# Side-chain replacements in a minibinder against an ArsR-family regulator

The site on this target, an ArsR-family transcriptional regulator from Aerococcaceae, mixes nonpolar side chains with hydroxyl groups, histidines and positive charges. A binder has to cover the greasy patches without burying polar groups that then lack a partner. The starting design was a helical minibinder of 74 residues. All structures and outcomes here were computed, so experiments might show different effects.

Target sequence: MAEYECLEEQVISTECERLKEVMDPDQLAAQAALFKVLGDLNRVKIMHVLTVYERLCVYEISRLIDATVATTSHHLITLRKHGIIRSEKEGKHVIYSLDSQLVSKFIDLANRMRGRCPKCGKIHEC

Starting binder sequence: GPSEDEKEEALVVLEGIIQMKQKEGKVDEKELSEQDQKAVNALLKKDVENMYKEAEDEPEKKVLAVTLKYMEAN

Here is the predicted structure of the unmutated complex.
Amino acid sequence: MAEYECLEEQVISTECERLKEVMDPDQLAAQAALFKVLGDLNRVKIMHVLTVYERLCVYEISRLIDATVATTSHHLITLRKHGIIRSEKEGKHVIYSLDSQLVSKFIDLANRMRGRCPKCGKIHEC
Amino acid sequence: GPSEDEKEEALVVLEGIIQMKQKEGKVDEKELSEQDQKAVNALLKKDVENMYKEAEDEPEKKVLAVTLKYMEAN
């Protein structure tokens, strides 16, 4: 049975330099910013109601998530600026929806990550 | 004046307030739809001021303050 051995410091230093060259720091920073946007209870609620109802105005969203229109408006702008939702003007109303099916699929995966597999107890599917 | 982001946020807030007032029977949507934004801002200013005074949490107060700044500039 092989014991785990840490990499030697020289190997770690070499790999660190190599990884800096192949990892796009701007893309990783953008991904981190995205997770910060998603890590808010009201914004999660908004994303979930838009999964269910597809197209809603600010008033309907505020009522469905049990928040004020002022608070809801703030979160909608944040989500739109980060590409999570999109908006369309229909007459006097602005209508919100998830930006794409990719966002909808991401929400589904995140919801499934909340549960543990009954067979192995791990977060992901067996 | 307010930034483009602050303008957008204010307009979404005002839409929500109009819808609340329509559900309460206090405003006629058809009459408001014929008004320009400046006239709408004038009609709703007192309502937004009252909401600001009654708001209990800081994020809500901040959003309403931005909305009031937009309404005063336009």

## E8M

Binder Glu8 lay against target Ile77 and formed a salt bridge with target Arg80. Its replacement by methionine left the ranking about level and was not kept. Met8 still touched Ile77 but gave up the bridge, suggesting that this charge pair was dispensable.

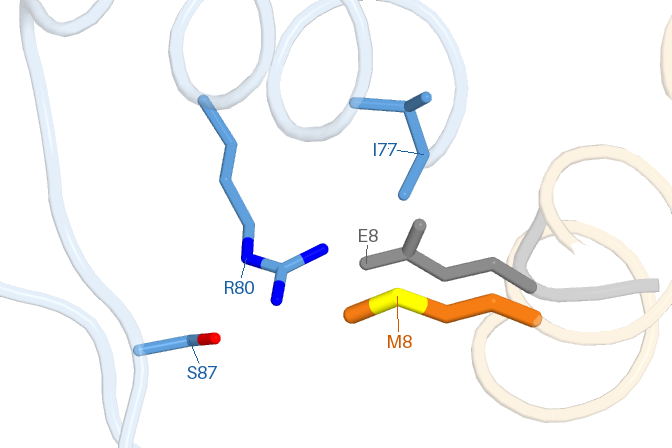
E8M near target Ile77 and Arg80, with the old side chain gray, the new one orange and target residues blue. Throughout, dashed lines are the polar contacts of just the one model drawn; the text follows the consensus of the predictions, so the two can differ.

## E9F + G16Y + Q19Y + Q35E

Binder Glu9 hydrogen-bonded to target His74, and Gln19 to target Tyr59 and His93. Gly16 grazed target Val58, Tyr59 and Val69, while Gln35 had no steady partner. The mutant came out far behind in the prediction and could not be placed reliably. Tyrosine may have been too large for the glycine's space, though that replacement was never isolated.

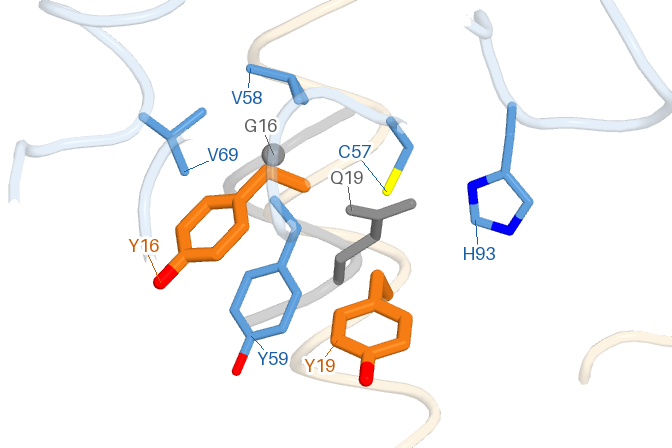
Q19Y and G16Y near target Val58, Tyr59, Val69 and His93.

## E8R + Q19M + K23Y + L64P

Binder Glu8 paired with target Arg80, Gln19 and Lys23 met target Tyr59, and Leu64 touched target Ala70. By the model, this mutant was far less likely to bind, and its position was uncertain. Repulsion between arginines and a proline disrupting the third helix were both plausible causes.

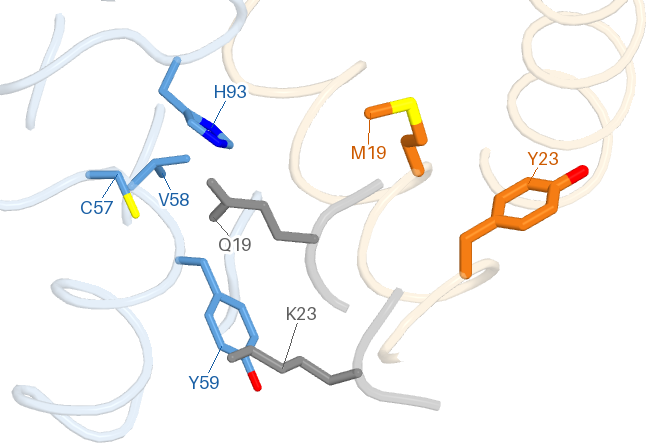
Q19M and K23Y, overlaid on the earlier pose, near target Tyr59 and His93.

## Q19Y

Binder Gln19 hydrogen-bonded to the target's His93 and Tyr59 backbone. With tyrosine there, predicted binding was essentially unchanged, and the starting design stayed. The ring rested against target Cys57, Tyr59 and His93, perhaps offsetting the lost hydrogen bonds.

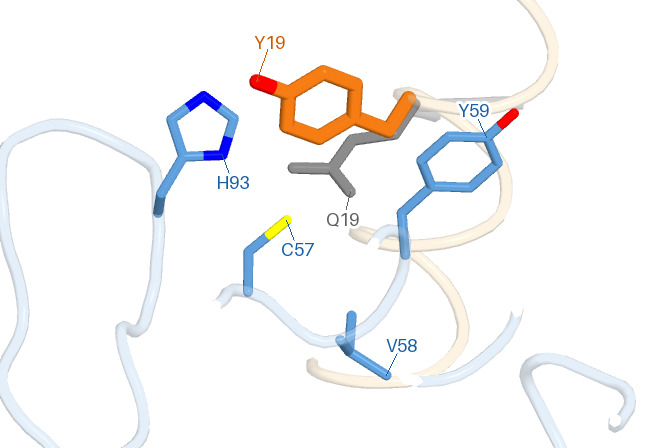
Q19Y beside target Cys57, Tyr59 and His93.

## V12I

Val12, in the binder's first helix, sat against target Val58 and Ser73. Isoleucine was predicted to boost binding, making this the best design so far. It also reached target Ile77, while binder Glu9 gained contact with Ser73, including a hydrogen bond from its own backbone. The extra carbon probably filled spare room.

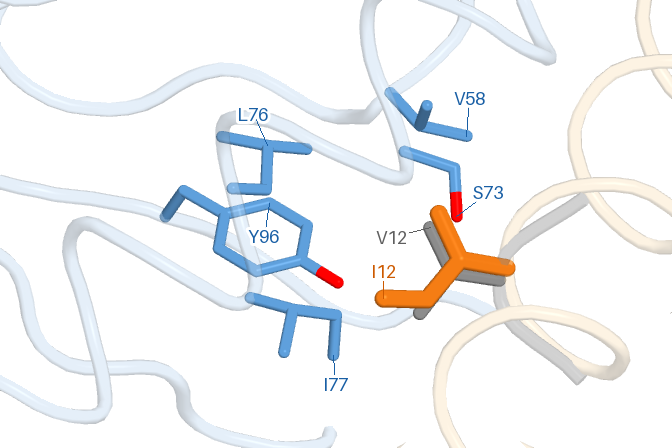
V12I among target Val58, Ser73 and Ile77.

## E9I

Binder Glu9 now touched target Ser73, His74 and Ile77, hydrogen-bonding to the serine and histidine. The isoleucine mutant ranked worse than the best design so far. Ile9 retained only Ile77, suggesting that nonpolar contact could not substitute for the polar network.

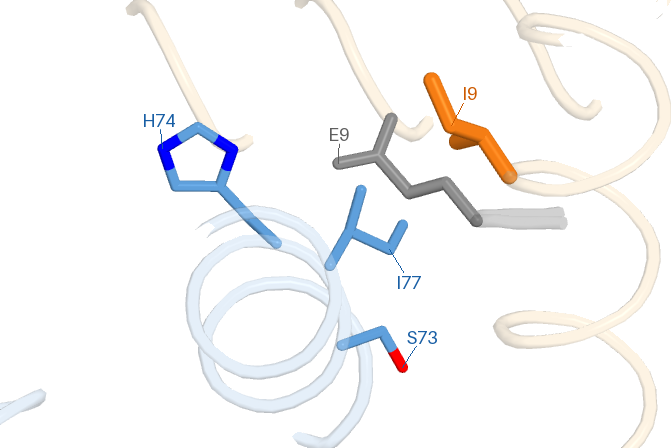
E9I facing target Ser73, His74 and Ile77.

## D5Q + Q19I + M20I + E60H

Binder Asp5 formed a salt bridge with target Lys81, Gln19 and Met20 met target Tyr59, and Glu60 hydrogen-bonded to target Thr68. Together the replacements were expected to reduce affinity greatly. No dependable complex emerged, although removing acids that faced polar partners may have contributed.

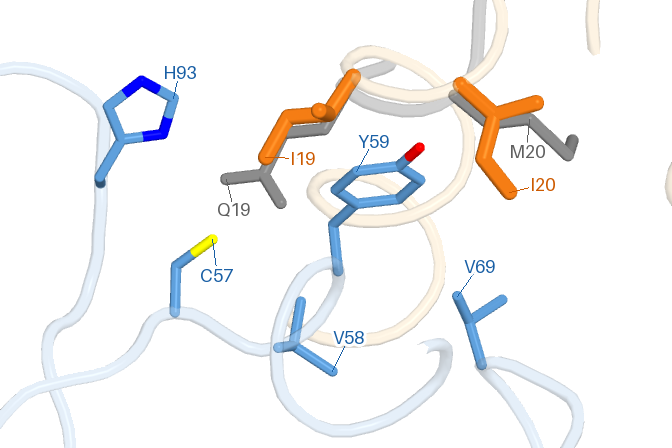
Q19I and M20I near target Cys57, Tyr59 and His93.

## E9A + E60K

These binder glutamates hydrogen-bonded to the target, Glu9 at Ser73 and His74 and Glu60 at Thr68. Replacing both put the mutant far behind in the prediction, with its placement unresolved. Neither new side chain can accept a hydrogen bond, so either loss could have mattered.

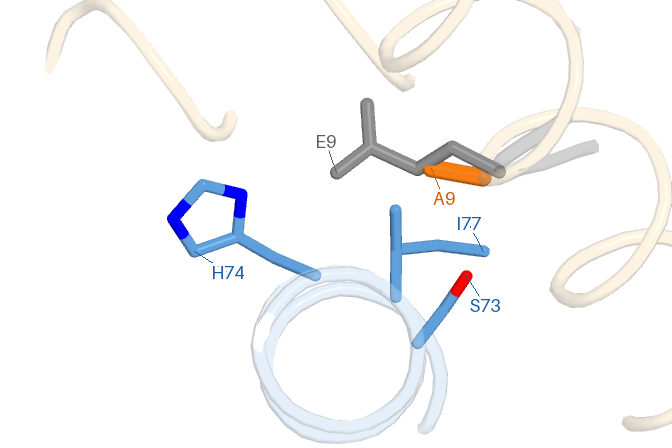
E9A beside target Ser73, His74 and Ile77.

## E15Y + M20I + E29D + V63W

Binder Glu15 hydrogen-bonded to the backbone of target Val94. Met20 touched target Tyr59, Glu29 target Lys92, and Val63 target Ala70 and His74. The mutant ranked far worse. The model could not settle its position, possibly because the aromatic rings crowded the interface.

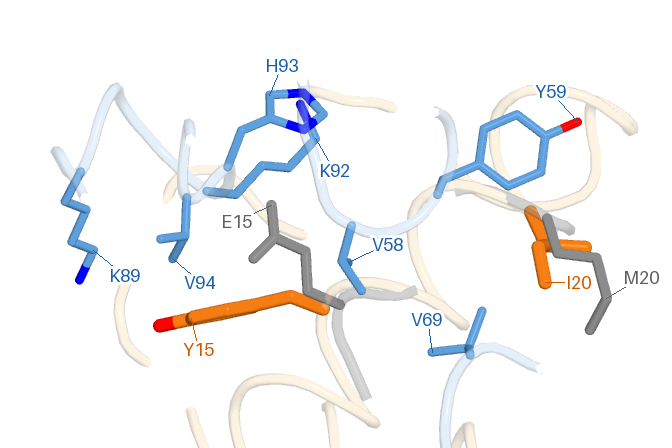
E15Y and M20I near target Val58, Tyr59 and Val94.

## E8Q + E9D + Q19I + S33Q

Binder Glu8, Glu9, Gln19 and Ser33 had polar links to target Arg80, His74, His93 and Lys92, respectively. Their replacement was predicted to diminish binding sharply. Several links may have failed together, but no trustworthy structure showed which.

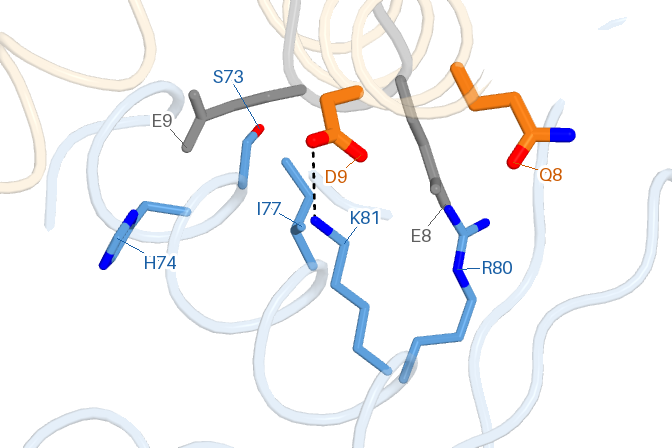
E9D and E8Q near target His74, Ile77 and Arg80.

## I12Y + V13M + V63Q + L64W

Binder Ile12 nestled among target Val58, Ser73 and Ile77, while Val13, Val63 and Leu64 surrounded target Ala70. The model judged this mutant much less likely to bind and found no convincing arrangement. Every side chain grew, which may have held the helices away from the target.

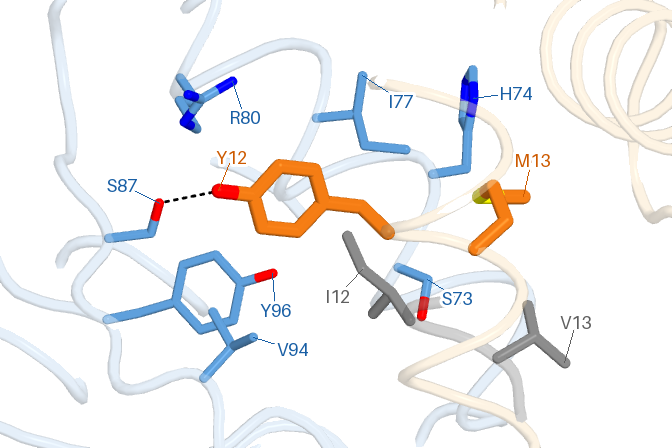
I12Y and V13M with target Ser73, Ile77 and Tyr96.

## V13F

Binder Val13 rested on target Ala70. Phenylalanine came out behind in the prediction. Its ring also reached target Val69, but binder Glu9 lost its backbone hydrogen bond to target Ser73 and its close fit against Ser73 and His74. The added bulk seemed to disturb a more useful contact.

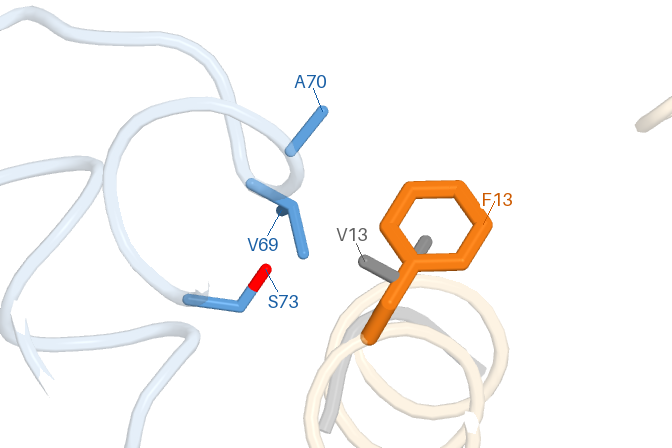
V13F beside target Val69, Ala70 and Ser73.

## M20L

Binder Met20 leaned on target Tyr59. A leucine here was expected to reduce affinity. It still met Tyr59, but binder Asp5 and Glu9 no longer sat snugly against target Lys81 and Ser73, respectively. The branched side chain may have shifted the first helix.

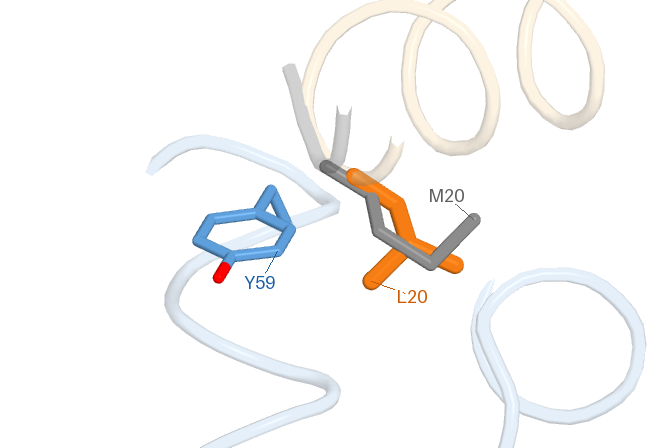
M20L next to target Tyr59.

## E29W + E60Y

Glu29, in a binder loop, touched target Lys92, and Glu60 hydrogen-bonded to target Thr68. The aromatic pair ranked far worse and yielded no reliable geometry. Either lost charge or added bulk could have been responsible.

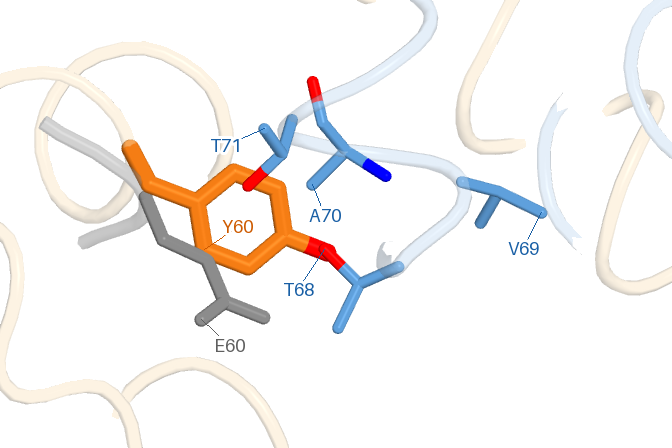
E60Y, overlaid on the earlier pose, near target Thr68 and Ala70.

## V13F + I17V

Binder Val13 touched target Ala70, whereas Ile17 only brushed target Val69. This mutant was less likely to bind, by the model. Val17 remained marginal, Phe13 reached Val69, and binder Glu9 again lost its backbone bond to target Ser73, consistent with the effect of V13F alone.

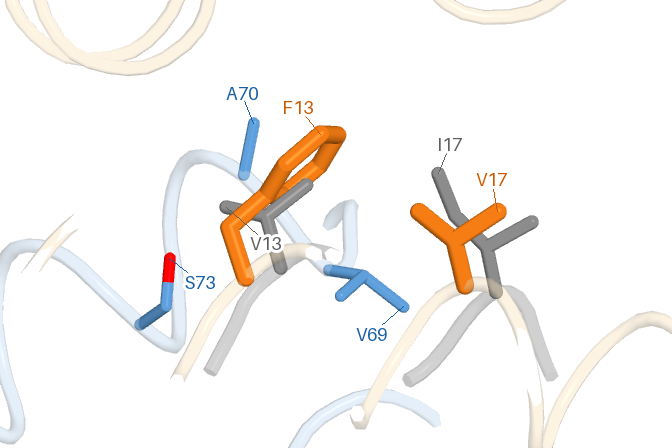
V13F and I17V near target Val69, Ala70 and Ser73.

## I17L + D47E

Binder Ile17 skimmed target Val69, and Asp47, in the second helix, made no lasting target contact. The pair was expected to enhance affinity and joined V12I in the best design so far. Leu17 settled against Val69, although binder Gln19 lost its hydrogen bond to target His93. With Glu47 outside the interface, leucine was the likelier contributor, but neither was tested alone.

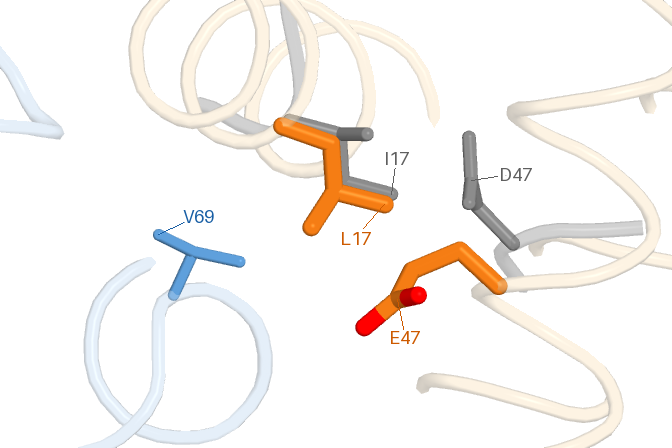
I17L and D47E, shown with target Val69.

## V13F on the Leu17 design

Binder Val13 still met target Ala70, now one helical turn from binder Leu17. Here phenylalanine was predicted to diminish binding greatly. It reached target Val69 and disrupted the same binder Glu9 contacts as before. Crowding with Leu17 was possible, but the contacts did not clearly explain the larger penalty.

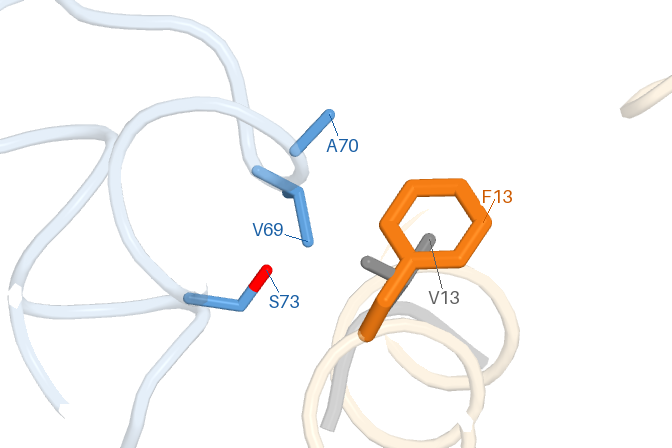
V13F near target Val69, Ala70 and Ser73.

## V13F + P59K

Binder Val13 contacted target Ala70, while Pro59, in the third helix, had no steady partner. The mutant ranked worse than the best design so far, though less severely than V13F alone. Lys59 only grazed target Asp40 and His74. Phe13 reached target Val69, perhaps displacing binder Leu17, which lost that contact, and binder Glu9 again lost its bond to target Ser73.

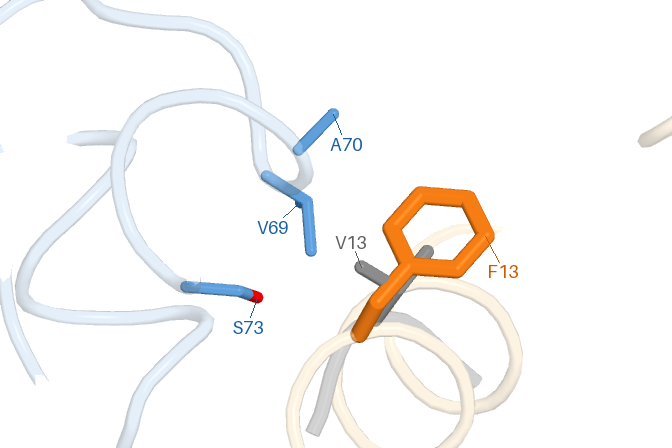
V13F with target Val69, Ala70 and Ser73.

## Q19S + K30D + D36Q + A65E

Binder Gln19 lay against target Tyr59 and His93, while the binder's Lys30, Asp36 and Ala65 lacked stable target contacts. This mutant came out ahead in the prediction, and all four replacements were kept. Ser19 retained Tyr59, Asp30 brushed target Lys92, and the backbone of binder Glu29 hydrogen-bonded to that lysine. A more acidic loop may have suited Lys92, but no single replacement could be credited.

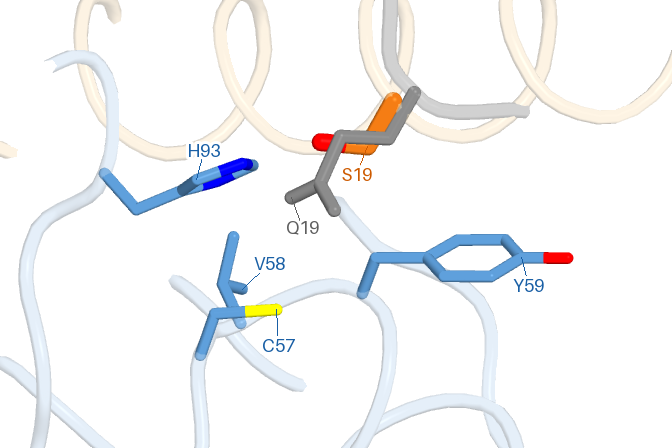
Q19S beside target Tyr59 and His93.

## Final design: V12I + I17L + Q19S + K30D + D36Q + D47E + A65E

The last mutant was the best overall. It ranked far better than the starting design, and its interface was predicted with confidence.

Final binder sequence: GPSEDEKEEALIVLEGLISMKQKEGKVDEDELSEQQQKAVNALLKKEVENMYKEAEDEPEKKVLEVTLKYMEAN

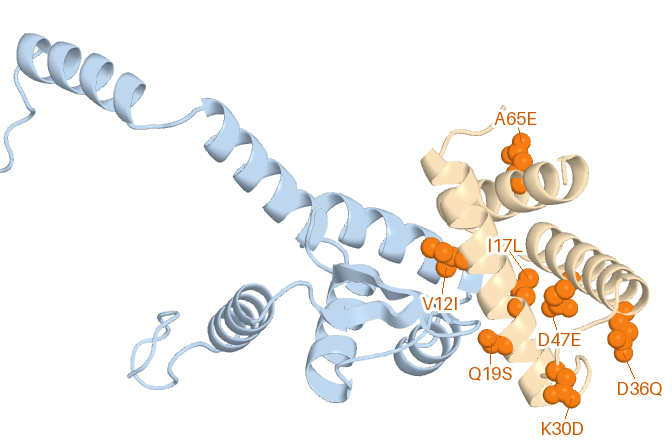
The final complex, with the target pale blue, the binder pale orange and side chains that differ from the start as orange spheres.

## What this target wants from a binder

The predictions favored a first helix with a closely fitted aliphatic center: Ile12 against target Val58, Ser73 and Ile77, a small Val13 on target Ala70, and probably Leu17 on target Val69. Binder Val63 and Leu64 completed the cover around Ala70. At target Tyr59, binder Met20 was preferred to leucine, while position 19 accepted glutamine, tyrosine or, alongside other replacements, serine.

Around this center, the favored designs kept acidic side chains. Binder Glu9, at target Ser73 and His74, had the clearest support. Binder Asp5, Glu15, Glu29 and Glu60 engaged target Lys81, Val94, Lys92 and Thr68, respectively, but were only replaced in groups. The salt bridge from binder Glu8 appeared optional.

The predictions argued against phenylalanine at binder position 13, isoleucine at position 9, and combinations that removed several polar contacts or enlarged several interface residues. Reaching more of the target brought no predicted benefit when it disturbed the binder's Glu9 network.